Reshaping a minibinder against an endonuclease

The starting design was a 76-residue minibinder that sat with its second and third helices against an endonuclease. All the structures and binding effects described here were predicted by computation, and none was measured.

The target sequence, which may be a single domain of the enzyme: MTRINLLDPSLLTDQHLIAEYRELPRVFTLALKAYGKPIKIPANYVLGTGHVKFFYNKLKFLEQRQNVLIQECKNRGFNVSFEKTDFIFPKSWYNDYIPSETDIMLSKSRLDEKIAQKPDWYKYYGKKLESK

The starting binder: GPAAIERLAREVEAAFDLAEQPGVPLGRLLVILNAASTAVWQLDNDDESGMPEALAERWEDELDEAYDEVWEKSQQ

The two are predicted to dock like this:
Amino acid sequence: MTRINLLDPSLLTDQHLIAEYRELPRVFTLALKAYGKPIKIPANYVLGTGHVKFFYNKLKFLEQRQNVLIQECKNRGFNVSFEKTDFIFPKSWYNDYIPSETDIMLSKSRLDEKIAQKPDWYKYYGKKLESK
Amino acid sequence: GPAAIERLAREVEAAFDLAEQPGVPLGRLLVILNAASTAVWQLDNDDESGMPEALAERWEDELDEAYDEVWEKSQQ
Repeated sequence: MTRINLLDPSLLTDQHLIAEYRELPRVFTLALKAYGKPIKIPANYVLGTGHVKFFYNKLKFLEQRQNVLIQECKNRGFNVSFEKTDFIFPKSWYNDYIPSETDIMLSKSRLDEKIAQKPDWYKYYGKKLESK
Repeated sequence: GPAAIERLAREVEAAFDLAEQPGVPLGRLLVILNAASTAVWQLDNDDESGMPEALAERWEDELDEAYDEVWEKSQQ
């Protein structure tokens, strides 16, 4: 399952970068739809159930991450079809988030697991990883 | 429920079938593949859907691969 990653976008494979760029705006849509409803927002970053809900009140973090994802796509020469969504974020959910070392390690572990499953499929700037 | 997952399975299969057909505009394929992926996300994030986590992961991985292949062609 594609996730909101916590590594700098410059460290992502091409495929992980494109997937996150495409999918991050879905969290904005889901969060705005959920706003005002009785929703329990998880306290901790997780990879499974609750992953998306965890970000519902961290919309400033996601907005900043989206900008970096877009720039990294451009740095790699990718043609981006949209650059930024024009959402109006509720102020109470427009918060930053500073990932802990544990959060970052969990995110990296999942990325490494996915790469290990299909090592020849993933690319970085159009080239296979470890192409020696 | 099960009916929603079954409808989504048909939508995912239809997206893959279309992606294998010659002559479909690449922009249309990207829209259809992204719509299927979005529907998987919606059911996976719906507490009442009963979407198995492994099934959602498999469909997302397969749709991401298909999307990437079409996307690479669209960048040429």

On the binder's second helix, N34, S37 and T38 hydrogen-bonded to target R26, while W41 lay against target R26, V27 and V52. On the third helix, D64, E65 and E72 formed salt bridges with target R22, K118 and K123, respectively, and W71 rested on target I18 and F78. Each variant was made from the best binder so far, called the parent, and compared with it.

With W41->F and Q42->F, the binder was predicted to hold the target far more firmly. The smaller ring at 41 kept the tryptophan's partners and also reached target E23 and L30. Q42 had made no lasting contact, whereas F42 settled against target R26, T29 and L30. Better coverage of this largely nonpolar patch may explain the gain, though neither mutation can be credited alone. This variant became the parent.

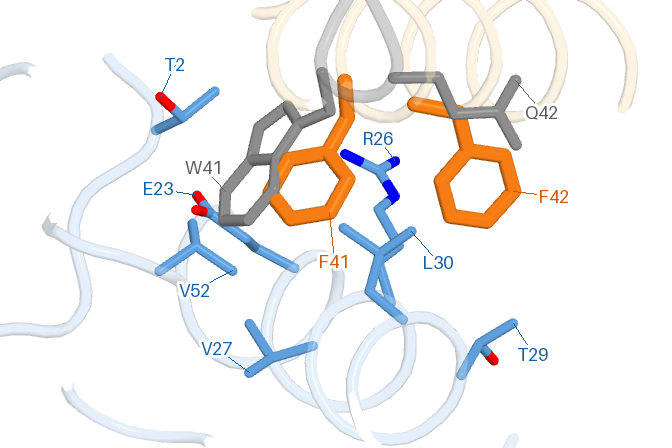
W41->F and Q42->F near target E23, R26, V27, T29, L30 and V52, with old side chains in gray, new ones in orange and target residues in blue. Only one of the repeated predictions is pictured each time, with dashes for its possible hydrogen bonds; the text goes by what most predictions agree on, which may be fewer bonds.

For predicted binding, E65->N was of little consequence. The glutamate had formed a salt bridge with target K118 and leaned on target W121, while the asparagine made only a hydrogen bond to that lysine. A neutral polar group appeared to be enough here, and the parent stayed as it was.

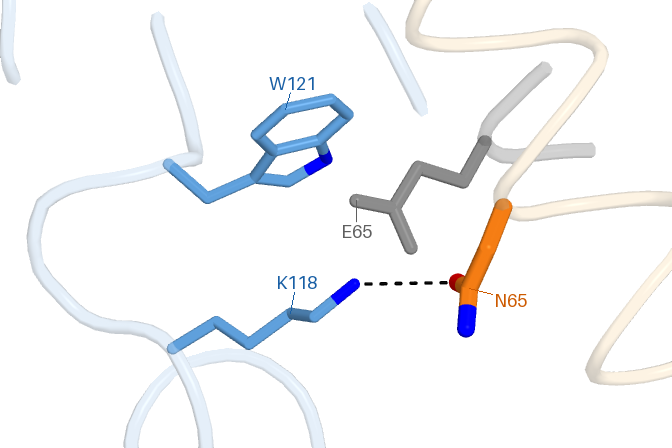
E65->N beside target K118 and W121.

The binder bearing W71->F was expected to stick to the target better than the parent. Phenylalanine touched target I18 and F78 just as tryptophan had, and binder Y67 now reached target I18 too. The smaller ring may have let this end of the helix sit more snugly. The mutation was carried forward.

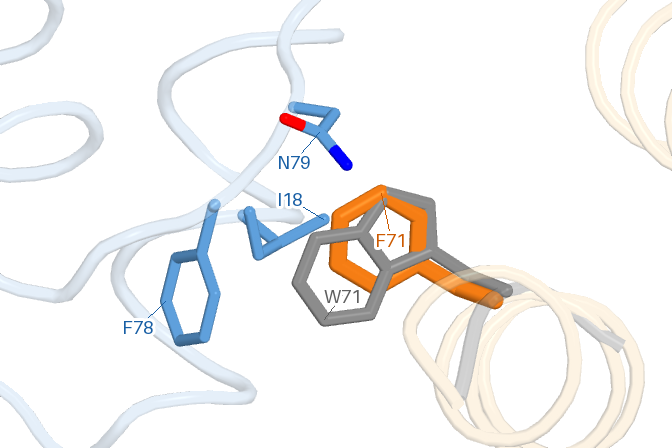
W71->F beside target I18, F78 and N79.

The T38->D variant was computed to bind the target worse. Threonine had both hydrogen-bonded to target R26 and rested against it, and aspartate replaced that arrangement with a salt bridge. The new charge pair may not have repaid the lost packing and the cost of stripping water from a carboxylate. T38 stayed.

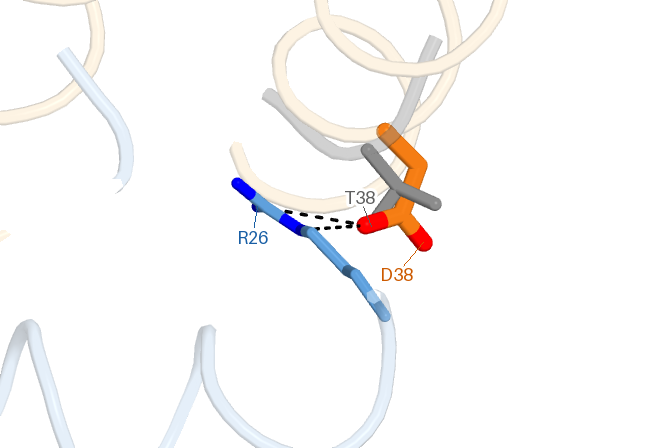
T38->D beside target R26.

Adding S37->W and F42->E was predicted to make binding weaker. Binder position 37 traded a hydrogen bond to target R22 for contact with target T2 and E23. At 42, glutamate only grazed target T29 and L30, where the ring had packed. Binder N34 and T38 also lost their hydrogen bonds to target R26, so a disturbed polar network may have contributed. The pair was dropped without either mutation being tested alone.

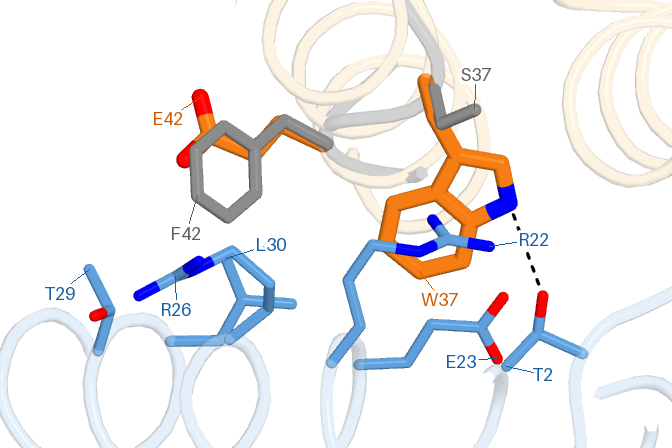
S37->W and F42->E among target T2, R22, E23, R26, T29 and L30.

When D64->Q was introduced, the prediction was much looser binding. The aspartate had formed a salt bridge with target R22, which a neutral glutamine cannot do. The variant could not be placed reliably on the target, so its new contacts are unknown, but the result suggests that this charge pair anchored the interface. D64 was retained.

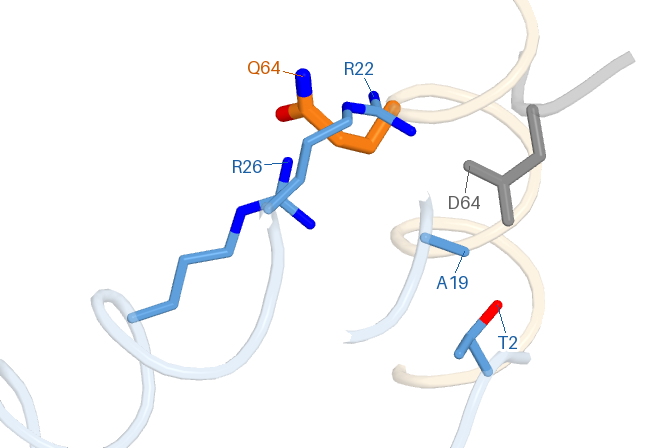
D64->Q, overlaid on the parent's pose, near target T2, A19, R22 and R26.

With N45->V and E65->F, the modelled binder held the target far less firmly. N45 had touched target L30 and V52, whereas valine touched V52 and K53 and made a backbone hydrogen bond to that lysine. F65 stayed against target W121 but gave up the salt bridge to target K118. The whole binder also shifted on the target, making the loss hard to trace to either site. Neither mutation was kept.

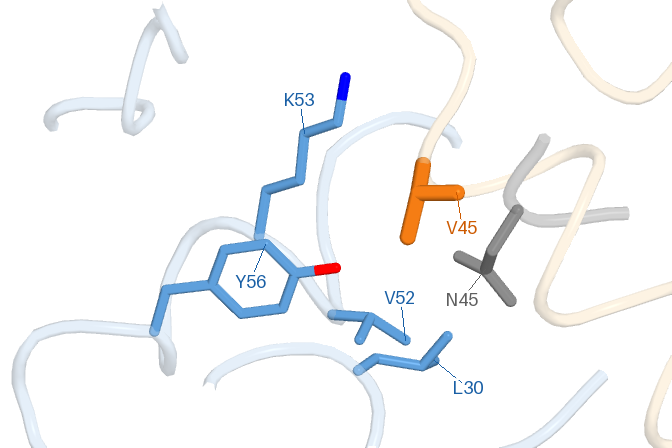
N45->V beside target L30, V52, K53 and Y56.

For computed binding, the combination of E57->M and Y67->K was very harmful. E57 had paired with target R110 and K114, and methionine found no stable partner. Y67 had lain on target I18 and R22, whereas lysine put a positive charge near target R26. The salt bridge from binder D64 to target R22 disappeared as well. Both mutations made the binder less negative, probably a poor match for this basic surface, and both were discarded.

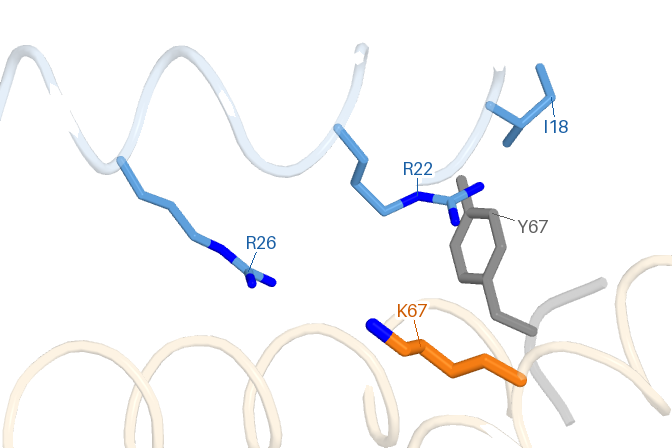
Y67->K beside target I18, R22 and R26.

The binder bearing F41->M was predicted to stick far worse than the parent. Methionine still reached target R26, V27, L30 and V52 but no longer E23, and binder Y67 lost touch with target I18. These modest changes do not explain so large a drop, although a flexible chain may cost more to hold in place than a ring. F41 remained.

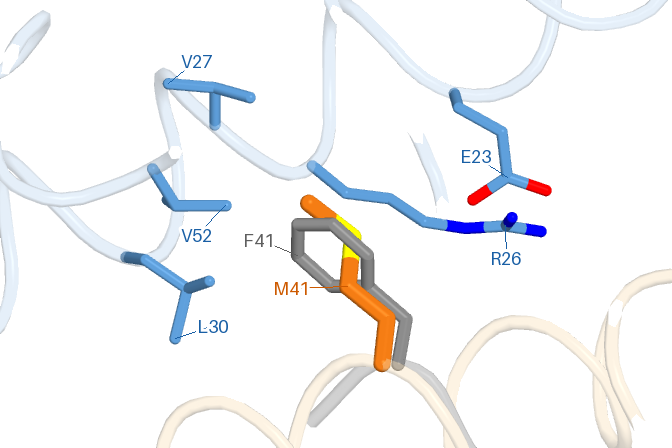
F41->M among target E23, R26, V27, L30 and V52.

The D68->W variant was expected to bind the target better. Aspartate had touched target Q15 and W121. Tryptophan kept those neighbors and extended across target D14, I18 and F78, while binder E69 gained a hydrogen bond to target W121. The broad indole ring probably covered nonpolar surface that the short acid could not reach. This variant became the parent.

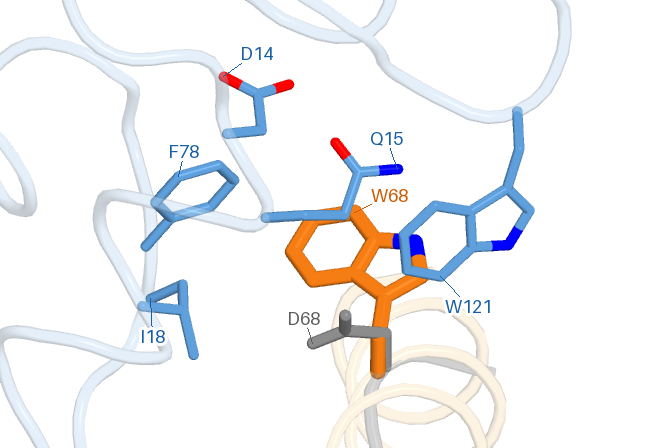
D68->W among target D14, Q15, I18, F78 and W121.

Adding N34->H made predicted binding little different. Like asparagine, histidine hydrogen-bonded to target R22 and R26, and its ring also leaned on the first of these. Both side chains can accept hydrogen bonds from arginine, which may be why they seemed interchangeable. The parent kept N34.

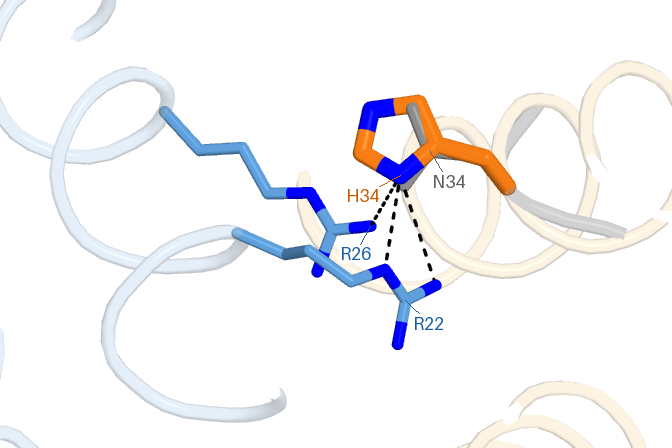
N34->H beside target R22 and R26.

When N34->D was introduced, computed binding held roughly steady. The hydrogen bonds to target R22 and R26 became salt bridges, and binder Y67 lost its contact with target I18. Any added attraction may have been offset by the cost of partly burying a charge. The parent was again unchanged.

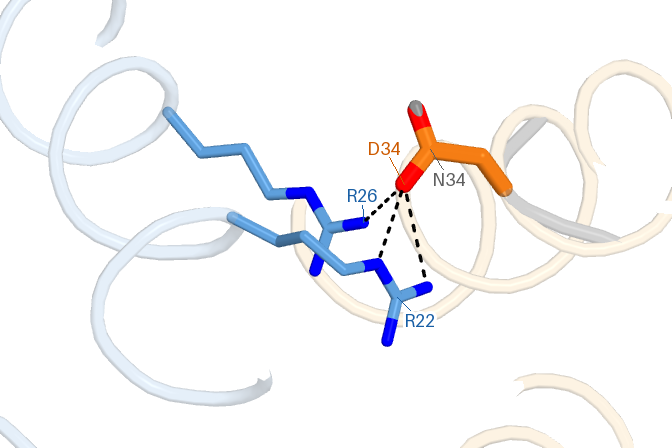
N34->D beside target R22 and R26.

With F42->V, the binder was predicted to hold the target about as firmly. The ring had covered target R26, T29 and L30, while valine made no persistent contact. That packing therefore seemed dispensable in this parent, hinting that position 41 mattered more in the earlier double mutation. F42 was left in place.

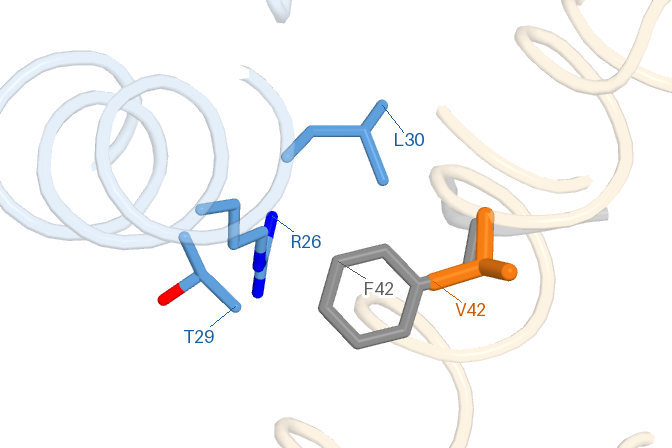
F42->V beside target R26, T29 and L30.

For modelled binding, E65->D was largely inconsequential. The shorter acid preserved both the salt bridge to target K118 and the contact with target W121, so the extra reach of glutamate appeared unnecessary. The mutation was not carried forward.

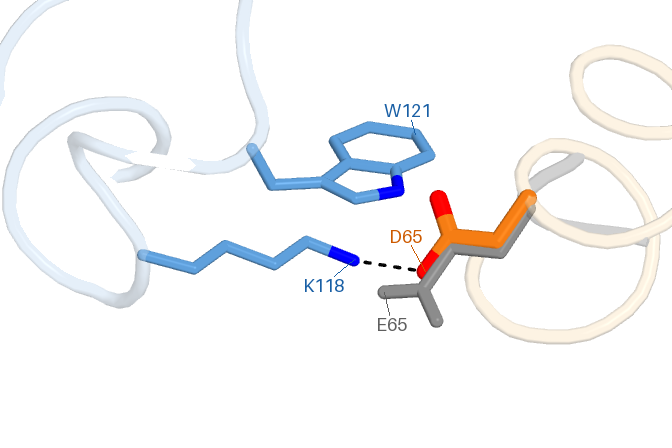
E65->D beside target K118 and W121.

The binder bearing F41->L was expected to stick about as well as the parent. Leucine touched target R26 and L30 but let go of E23, V27 and V52. Methionine had kept more of this patch and fared much worse, though in an earlier parent, so contacts alone do not explain the difference. Leucine's branched, less flexible shape may be a better stand-in for the ring. The parent kept F41.

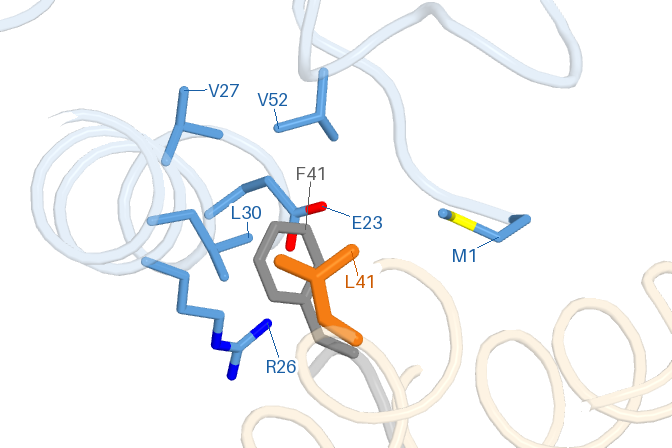
F41->L among target E23, R26, V27, L30 and V52.

The variant with T38->V and Y67->I was computed to bind the target far worse. Valine still rested on target R26 but had no hydroxyl to hydrogen-bond with it. Isoleucine kept the tyrosine's contacts with target I18 and R22 and added A19 and E23. Elsewhere, binder S37 lost its hydrogen bond to target R22, and binder F41 and F42 each lost some packing. Poorer hydrogen bonding around the arginines is a plausible cause, but the two mutations cannot be separated. Both were dropped.

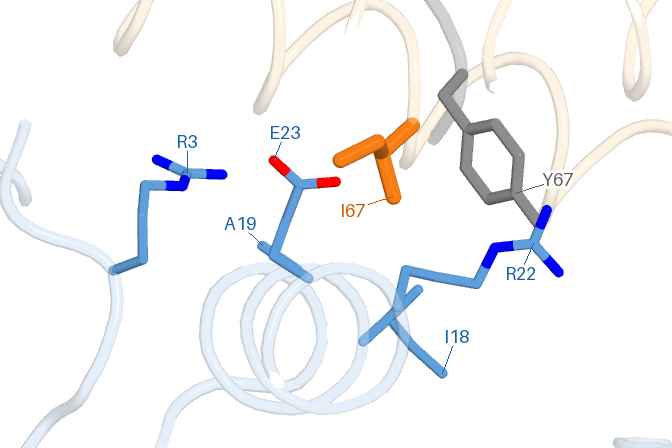
Y67->I among target I18, A19, R22 and E23.

The best design overall carried W41->F, Q42->F, W71->F and D68->W. It was predicted to bind far better than the starting design, with a confidently modelled interface.

Its sequence: GPAAIERLAREVEAAFDLAEQPGVPLGRLLVILNAASTAVFFLDNDDESGMPEALAERWEDELDEAYWEVFEKSQQ

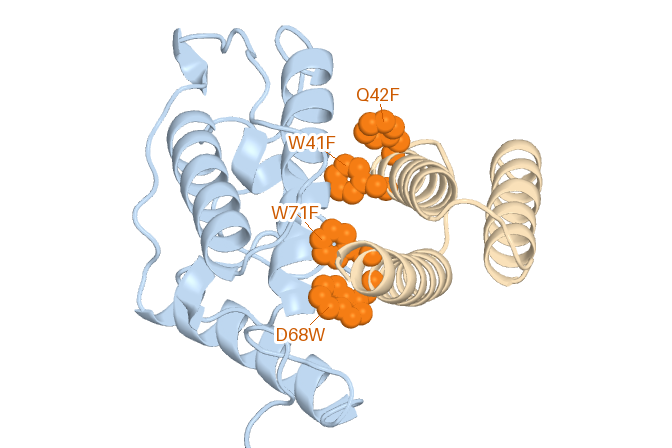
The final complex, with the target in pale blue, the binder in pale orange and the side chains that differ from the start as orange spheres.

Against this target, the predictions favor a binder that meets target R22 and R26 with well-placed polar groups and covers the nonpolar patches on either side. Binder position 64 did best as aspartate, paired with target R22, and position 38 as threonine, which offered target R26 both a hydrogen bond and packing. The patch around target L30 suited phenylalanine or leucine at binder position 41. The patch around target I18 and F78 suited tryptophan at binder position 68 and the smaller phenylalanine at 71. Other binder positions were more forgiving: 34 accepted asparagine, histidine or aspartate, 42 accepted phenylalanine or valine, and 65 accepted glutamate, aspartate or asparagine.

The predictions argue against glutamine at binder position 64, methionine at 41 and aspartate at 38. Less certainly, since the evidence came from paired mutations, they favor keeping binder S37, N45, E57 and Y67, and avoiding glutamate at 42, phenylalanine at 65 and a positive charge beside the target's arginines. A new salt bridge or wider contact was not, by itself, a reliable sign of tighter predicted binding.